The binder, an antibody Fv, covered a surface of loops and short strands on a Rieske domain-containing protein from Bacillales. At one side, the strands presented a cluster of glutamates. Beside them ran a loop bearing proline, leucine, histidine and tryptophan, and a second loop offered histidine, asparagine, valine and proline.

Target sequence: MNEILLGSKDQFTANPCEVELNGARFFLTEKDGVYSLLSSRCPHAGYGVELENGELECPLHGWTFEVHTGRCHNVPNAKLQCFEVIDREGMLFAQIVMA

Starting Fv: VH: QVQLVQSGAEVKKPGASVKVSCKAFGYTFTDYSMHWVRQAPGQGLEWVGWIIPGTGTTKYAQKFQGRVTMTRDTSISTAYMELSRLRSDDTAVYYCARADTESGFRLLDVWGQGTMVTVSS VL: DIQMTQSPSSVSASVGDRVTIACRASQDSRRFFNWYQQRPGKAPQLLIYAADKLQSGVPSRFSGSGSGTDFTLTINSLQPEDFATYYCQQYRFNRYTFGGGTKLEIK

Structure prediction before any mutation:
Amino acid sequence: MNEILLGSKDQFTANPCEVELNGARFFLTEKDGVYSLLSSRCPHAGYGVELENGELECPLHGWTFEVHTGRCHNVPNAKLQCFEVIDREGMLFAQIVMA
Amino acid sequence: QVQLVQSGAEVKKPGASVKVSCKAFGYTFTDYSMHWVRQAPGQGLEWVGWIIPGTGTTKYAQKFQGRVTMTRDTSISTAYMELSRLRSDDTAVYYCARADTESGFRLLDVWGQGTMVTVSS
Amino acid sequence: DIQMTQSPSSVSASVGDRVTIACRASQDSRRFFNWYQQRPGKAPQLLIYAADKLQSGVPSRFSGSGSGTDFTLTINSLQPEDFATYYCQQYRFNRYTFGGGTKLEIK
């Protein structure tokens, strides 16, 4: 498990918001003080999920995803990969499992 | 054969509730979302909402929020739509329709036969 | 929600004619767009999905086109069984809206 510093939570003014780590896009999301990091990779065909008006939608087939869990609304067993985020005194760290 | 079979016609008074059922045959019920669409006599199609049978997650058209409840019983492959505080303009045929996921597109490929709900004094 | 403006609301045509039905979305719907046929007394049936893809079993005289906000359904060489009502439908952001319908009547 790799821990990656995302930054101070004060710098993330949108919820969800897009972040980039090592050339890959993710969505940082928060609910009730709990942060999570969602992969932008659509589980259907690997297409890049887009964030628009607070909603997550794959541009290929129109699958949408719940912004705090990554669970697909269209297919019950599909989800965006989700990584735990730890808040250490206002600094956010992603808990990313290396493949 | 993939088929959706709905419950029979209902006659209700204003203020009552109605619960329409939709039983699925010939496919894995929990793998597809189920939609409800209504059509008033002589009018067009109006989307009411959807349910994901595997999780019970729902989304309703804004017009019906607070009056509609969609549920399912996965043990008998049946979806339900309940509409409360009925008004005369809720008189319509109510359809269930499955959203296909095999092609990856969001399409309503199999429809039930429809259930006429009549709301009159 | 995205509004769908469907035109014409009705059309009279003869067997063998070519008919074009249009829908306009109030916002960009990409290609998240379908067409349905409804014969009198029957449930709607899918004709076209993803704007231009023909559903299995649908005759090739039906075709769809469009992307974004403007979409069309074309029926070449009308047959007697094509006299029905046609509906467009968009599903951007997993929210569904239908057009008002086009009733195709025999002239």

All structures and outcomes here came from computational prediction, and none was measured experimentally. Binder residues are marked HC (heavy chain) or LC (light chain), and unmarked residues belong to the target. Numbering is sequential along each chain.

In the starting model, LC Arg30 and LC Arg92 formed salt bridges with the glutamates, and LC Phe32 lay across the loop around His61. CDR-H3 reached from His61 to Val75, while HC Trp50 and HC Ile52 rested against His73. Each round was compared with the reference, the best design up to that point.

## Round 1

With LC Phe32→Ser, the modelled interface deteriorated. The CDR-L1 phenylalanine had covered Glu57, Pro59, Leu60, His61 and Gly62, whereas the variant could not be placed reliably on the target. A small polar side chain probably could not replace the broad face of the ring.

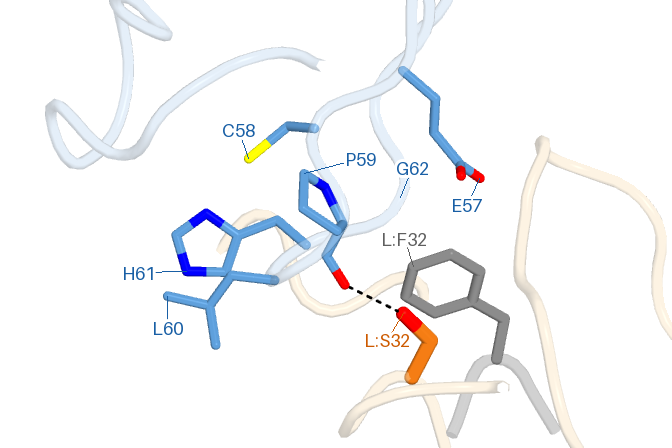
LC Phe32→Ser beside Glu57 and Pro59 to Gly62, with the old side chain in gray, the new one in orange and target residues in blue. Each close-up shows one of several predicted models, with close polar atoms joined by dashes; the text follows the consensus of the predictions, so the two can differ.

## Round 2

LC Phe93→Leu improved the modelled interface and was carried forward. In CDR-L3, both residues lay against Glu52, Glu55 and Glu57 and made a backbone hydrogen bond to Glu57. These unchanged contacts did not explain the gain, although the smaller leucine may have fitted more easily among the glutamates.

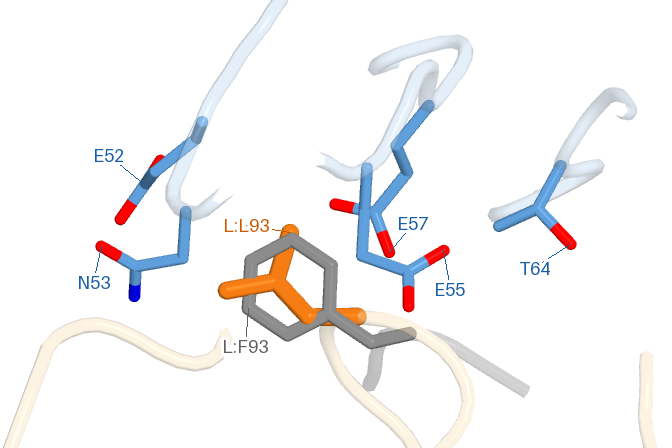
LC Phe93→Leu among Glu52, Glu55 and Glu57.

## Round 3

HC Phe105→Trp + LC Phe32→Tyr + LC Leu93→Phe caused a large deterioration of the modelled interface. Two rings that had touched His61 were enlarged, and the previous substitution was reversed. No dependable binding pose emerged. Crowding near His61 was plausible, but the effects of the three mutations could not be separated.

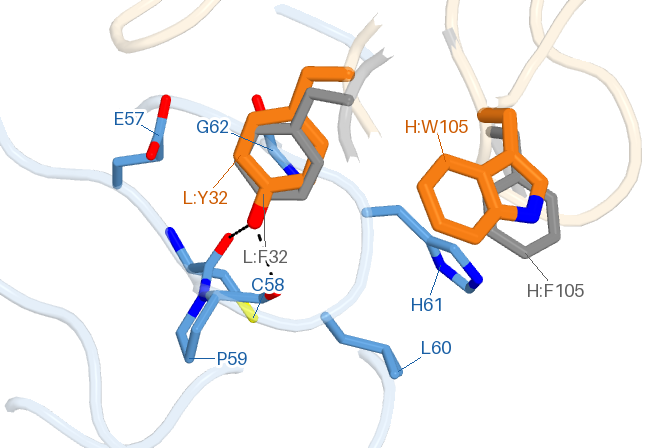
LC Phe32→Tyr + HC Phe105→Trp along the target segment from Glu57 to Gly62.

## Round 4

After HC Gly104→Phe + HC Arg106→Ser + LC Phe32→Ser, the modelled interface deteriorated sharply. HC Gly104 had made a backbone hydrogen bond to Trp63, and HC Arg106 had bonded to the Gly62 backbone while touching Asn74. The variant's position on the target was uncertain. The LC mutation had already been unfavorable alone, and replacing a flexible glycine with a bulky ring may have added strain in CDR-H3.

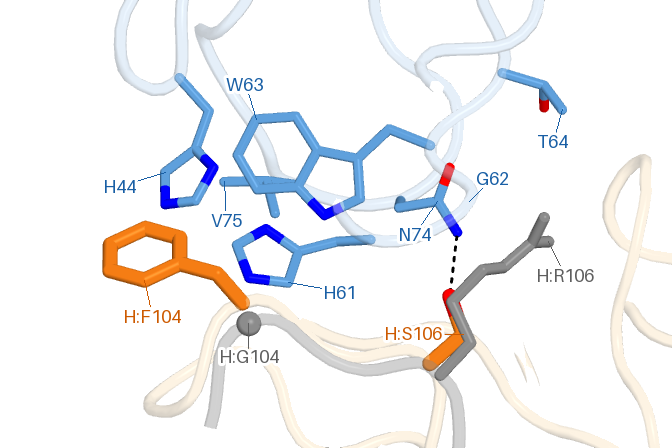
HC Gly104→Phe + HC Arg106→Ser near Gly62, Trp63 and Asn74.

## Round 5

HC Asp31→Ile made the modelled interface deteriorate. The CDR-H1 aspartate had only grazed Pro76, and isoleucine settled against it. The closer contact did not account for the result, but it showed that added hydrophobic packing need not improve a design.

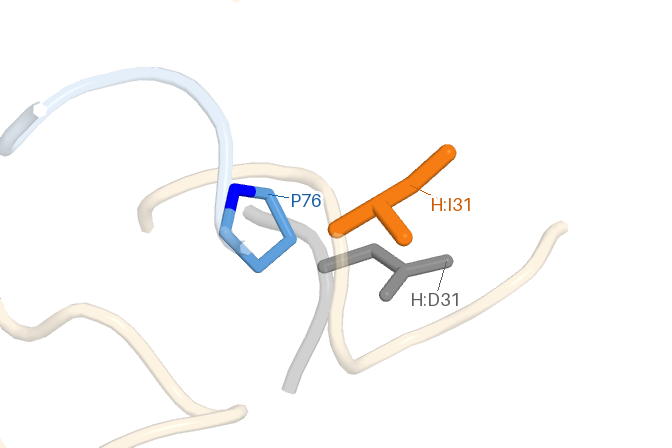
HC Asp31→Ile next to Pro76.

## Round 6

With LC Arg92→Tyr, the modelled interface deteriorated greatly. The arginine had formed salt bridges with Glu52 and Glu57, and without it the prediction gave no reliable complex. Tyrosine can donate a hydrogen bond but carries no positive charge, which this acidic patch appeared to require.

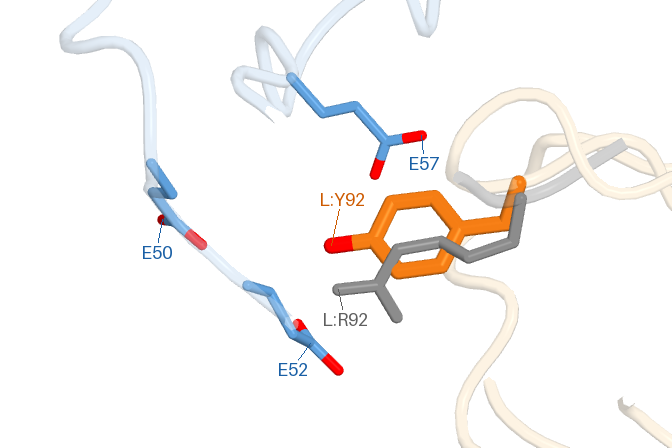
LC Arg92→Tyr, superimposed on the reference pose, with Glu50, Glu52 and Glu57.

## Round 7

HC Arg106→Ile produced a large improvement in the modelled interface, and the variant became the reference. Isoleucine gave up the hydrogen bond to the Gly62 backbone, kept the contact with Asn74 and added one with Trp63.

Elsewhere, LC Tyr91 gained a hydrogen bond to the His61 backbone, LC Tyr96 gained one to Asn74, and HC Thr101 came against Asn74, while LC Asn94 lost its bond to Thr64. A compact nonpolar side chain probably suited the space between the two target loops better than a long charged one, letting its neighbors close in.

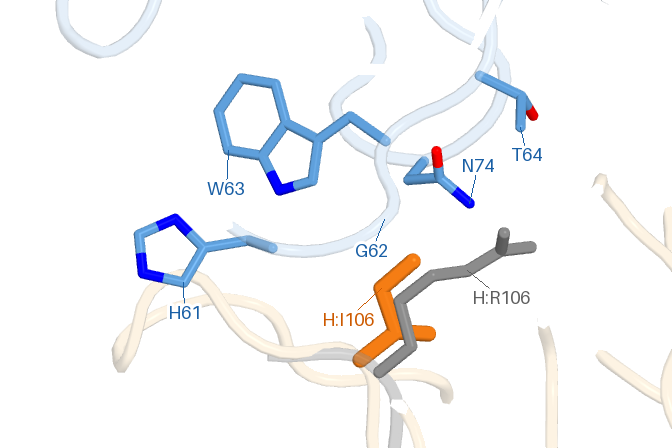
HC Arg106→Ile with Gly62, Trp63 and Asn74.

## Round 8

HC Phe105→Ser left the modelled interface essentially unchanged and was not retained. The ring had rested on His61, which serine scarcely reached. LC Asn94 gained hydrogen bonds to Thr64 and Asn74, but the bond from LC Tyr91 to His61 was lost, as were the contacts of HC Thr101 with Asn74 and LC Leu93 with Glu55. Either the ring contributed little or these shifts offset one another.

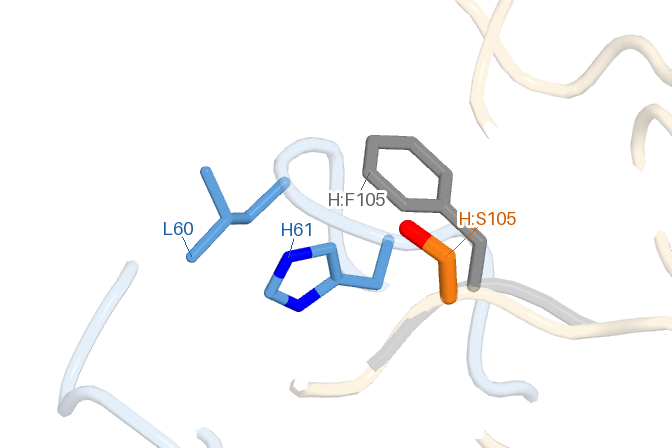
HC Phe105→Ser beside Leu60 and His61.

## Round 9

LC Tyr91→Phe + LC Arg92→Phe + LC Asn94→Ile led to a severe deterioration of the modelled interface. The mutations removed the hydroxyl bonded to the His61 backbone, the charge paired with Glu52 and Glu57, and the amide lying against Thr64. The resulting pose was unreliable. Round 6 made the lost charge a likely contributor, though it was not isolated here.

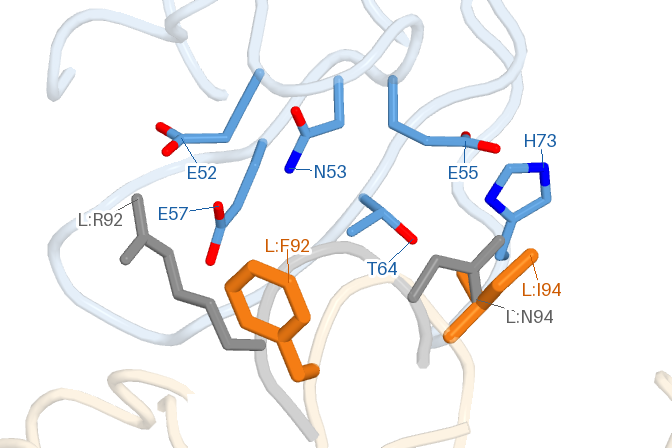
LC Arg92→Phe + LC Asn94→Ile facing Glu52, Glu57, Thr64 and His73.

## Round 10

Under HC Ile52→Arg + HC Ile106→Val + LC Arg30→Lys, the modelled interface deteriorated. HC Arg52 kept His73 but lost Pro76, and the shorter HC Val106 kept Asn74 but lost Trp63. LC Lys30 preserved the salt bridge to Glu50 without lying against Pro59. The thinner packing at all three sites apparently outweighed a new hydrogen bond from HC Ser33 to the His73 backbone.

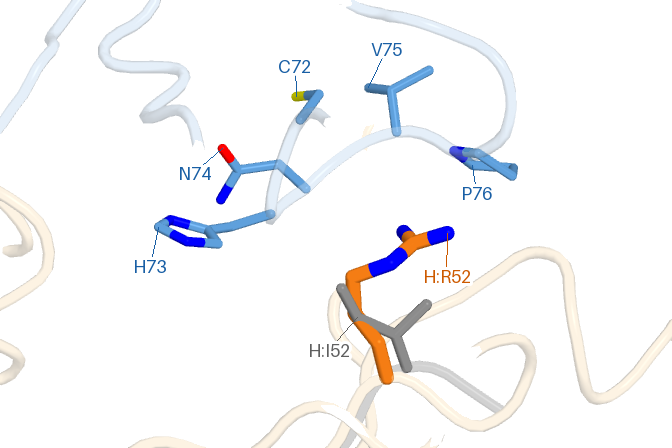
HC Ile52→Arg alongside the target loop from Cys72 to Pro76.

## Round 11

With HC Ser33→Asn + HC Ile52→Gln + HC Thr57→Ile, the modelled interface improved, and all three mutations entered the reference. Where serine had hardly reached His73 and Asn74, HC Asn33 hydrogen-bonded to the backbone of both and touched Pro76. HC Gln52 exchanged packing against His73 for a bond to the Cys72 backbone while staying against Pro76. HC Ile57 met Arg71 from a position that had made no stable contact.

LC Asn94 also gained contact with His73, whereas HC Lys59 lost a salt bridge to Glu55 and HC Thr101 lost contact with Asn74. Amides pair well with exposed backbone, which may explain the gain, but no mutation was tested alone.

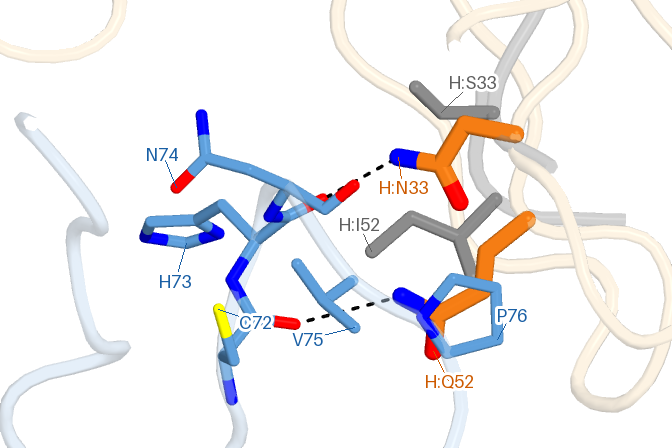
HC Ser33→Asn + HC Ile52→Gln with Cys72, His73, Asn74 and Pro76.

## Round 12

HC Tyr32→Phe + HC Asn33→Tyr + HC Trp50→Thr caused the modelled interface to deteriorate. Either ring at HC position 32 only brushed Pro76. HC Tyr33 bonded to Arg71 and the Cys72 backbone and spread over His73 to Pro76, but lacked the asparagine's backbone bonds to His73 and Asn74. HC Thr50 lost the tryptophan's hold on His73, and HC Gln52 no longer bonded to Cys72. The tyrosine's broad contact seemingly did not repay these losses.

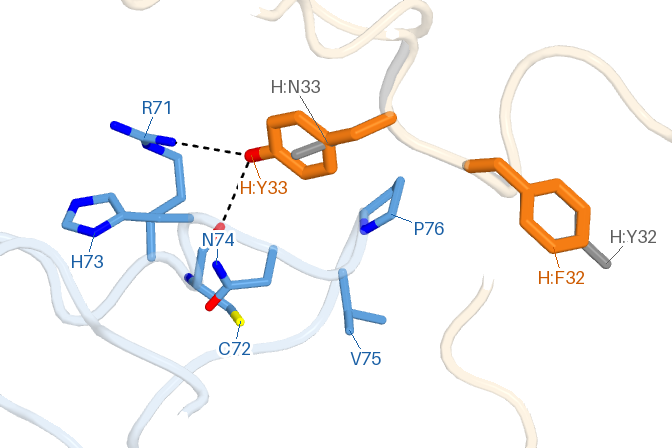
HC Tyr32→Phe + HC Asn33→Tyr by the target loop from Arg71 to Pro76.

## Round 13

On introducing LC Tyr96→Phe, the modelled interface deteriorated. Removing the hydroxyl abolished a hydrogen bond to Asn74 and left only a marginal contact. HC Asn33 also lost its bond to the Asn74 backbone and its contact with Pro76, although LC Asn94 gained a bond to His73. The hydroxyl probably helped position this loop between the two antibody chains.

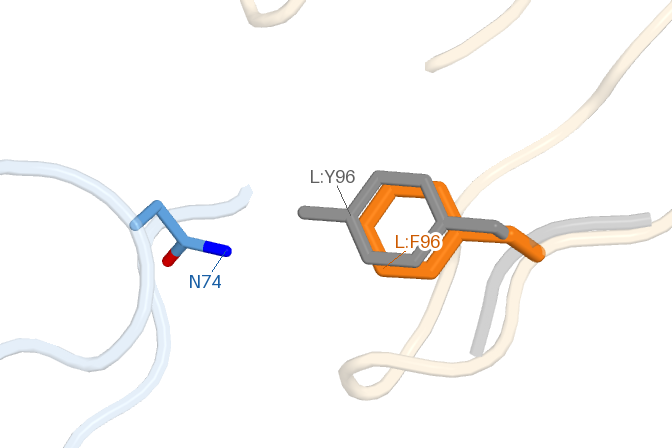
LC Tyr96→Phe next to Asn74.

## Round 14

LC Arg30→Lys + LC Tyr91→Leu + LC Asn94→His brought a deterioration of the modelled interface. LC Lys30 lost the arginine's salt bridges to Glu50 and Glu52 and only skimmed Pro59. LC Leu91 made no lasting contact where tyrosine had bonded to the His61 backbone and covered Gly62. LC His94 still touched Thr64 and His73. In addition, HC Asn33 lost its bond to Asn74, and LC Phe32 its contact with Pro59. The losses pointed to the first two mutations without isolating either.

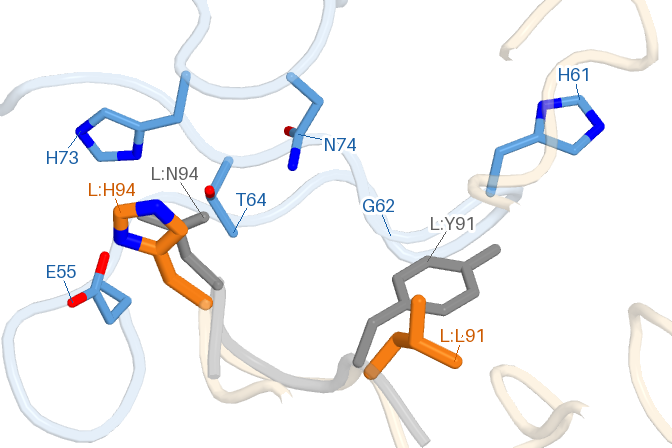
LC Tyr91→Leu + LC Asn94→His near His61, Gly62, Thr64 and His73.

## Round 15

With HC Asn33→His, the modelled interface deteriorated steeply. Histidine kept the bond to the His73 backbone and lay along His73 to Pro76, but the bond to Asn74 disappeared, as did that from HC Gln52 to Cys72. As with tyrosine in round 12, a ring here appeared to gain packing at the expense of more valuable hydrogen bonds.

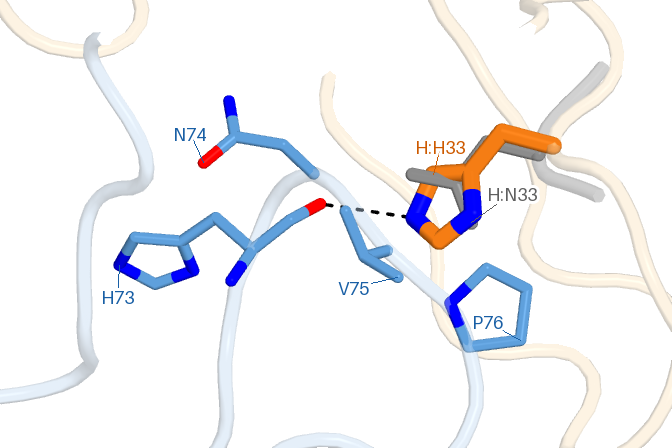
HC Asn33→His with His73, Asn74, Val75 and Pro76.

## Round 16

After HC Phe105→Asp, the modelled interface held steady, and the reference was kept. Aspartate made only glancing contact with His61, where the ring had rested, and LC Tyr91 lost its bond to that residue's backbone. Together with round 8, this suggested that neither the ring nor that bond was essential.

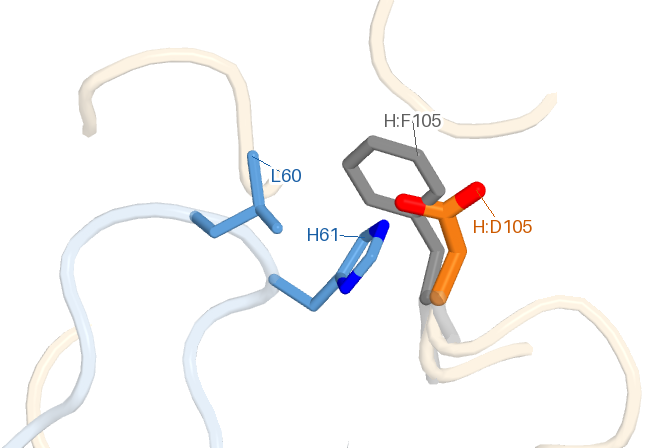
HC Phe105→Asp beside Leu60 and His61.

## Round 17

HC Tyr32→His + LC Leu93→Phe + LC Asn94→Gly resulted in a large deterioration of the modelled interface. HC His32, like tyrosine, stayed at the fringe of Pro76. LC Phe93 kept the glutamate contacts and added Asn53, but lost the backbone hydrogen bond to Glu57. LC Gly94 gave up Thr64 and His73. Because phenylalanine had made that backbone bond in the starting design, the adjacent glycine may have loosened CDR-L3.

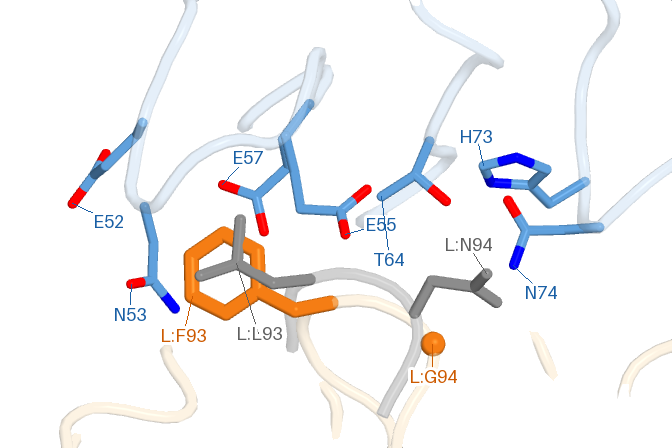
LC Leu93→Phe + LC Asn94→Gly with Asn53, Glu57, Thr64 and His73.

## Round 18

With LC Asn94→Ser, the modelled interface deteriorated. Serine stayed against Thr64 and added a hydrogen bond to it, but no longer reached His73, and HC Ile106 lost contact with Trp63. Spanning both target loops may have mattered more than the extra bond.

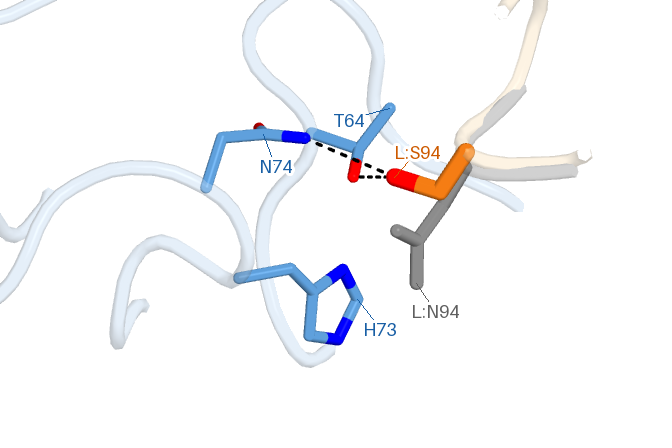
LC Asn94→Ser near Thr64, His73 and Asn74.

## Final design

The best design was that of round 11, carrying HC Ser33→Asn + HC Ile52→Gln + HC Thr57→Ile + HC Arg106→Ile + LC Phe93→Leu. Its modelled interface was greatly improved over the start and was predicted with confidence.

Final Fv: VH: QVQLVQSGAEVKKPGASVKVSCKAFGYTFTDYNMHWVRQAPGQGLEWVGWIQPGTGITKYAQKFQGRVTMTRDTSISTAYMELSRLRSDDTAVYYCARADTESGFILLDVWGQGTMVTVSS VL: DIQMTQSPSSVSASVGDRVTIACRASQDSRRFFNWYQQRPGKAPQLLIYAADKLQSGVPSRFSGSGSGTDFTLTINSLQPEDFATYYCQQYRLNRYTFGGGTKLEIK

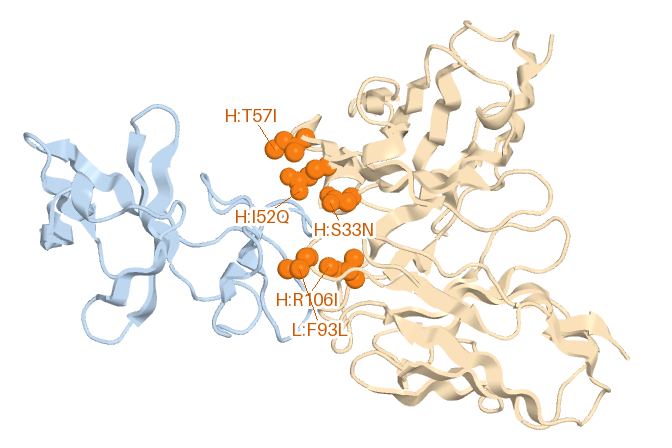
The whole final complex, with the target in pale blue, the binder in pale orange and side chains that differ from the start as orange spheres.

## What the predictions favored

At the glutamate cluster, the predictions favored positive charge, most clearly LC Arg92. LC Arg30 also paired there, and lysine in its place was tried only within combinations, both unfavorable. Leucine was preferred to phenylalanine at LC position 93.

Across the loop from Pro59 to Trp63, they favored nonpolar packing: the broad ring of LC Phe32, and isoleucine in place of arginine at HC position 106. HC position 105 tolerated small polar residues.

Along the loop from Arg71 to Pro76, they favored well-placed hydrogen bonds, from the amides of HC Asn33 and HC Gln52 to the backbone and from the LC Tyr96 hydroxyl to Asn74. HC Trp50, HC Ile57 and LC Asn94 supplied the surrounding packing, although HC positions 50, 52 and 57 were never varied alone.

Predicted binding suffered when LC Arg92 lost its charge, LC Tyr96 lost its hydroxyl, or LC Phe32 or LC Asn94 was shortened. A ring at HC position 33 and isoleucine at HC position 31 were also disfavored, even though both packed more extensively against the target.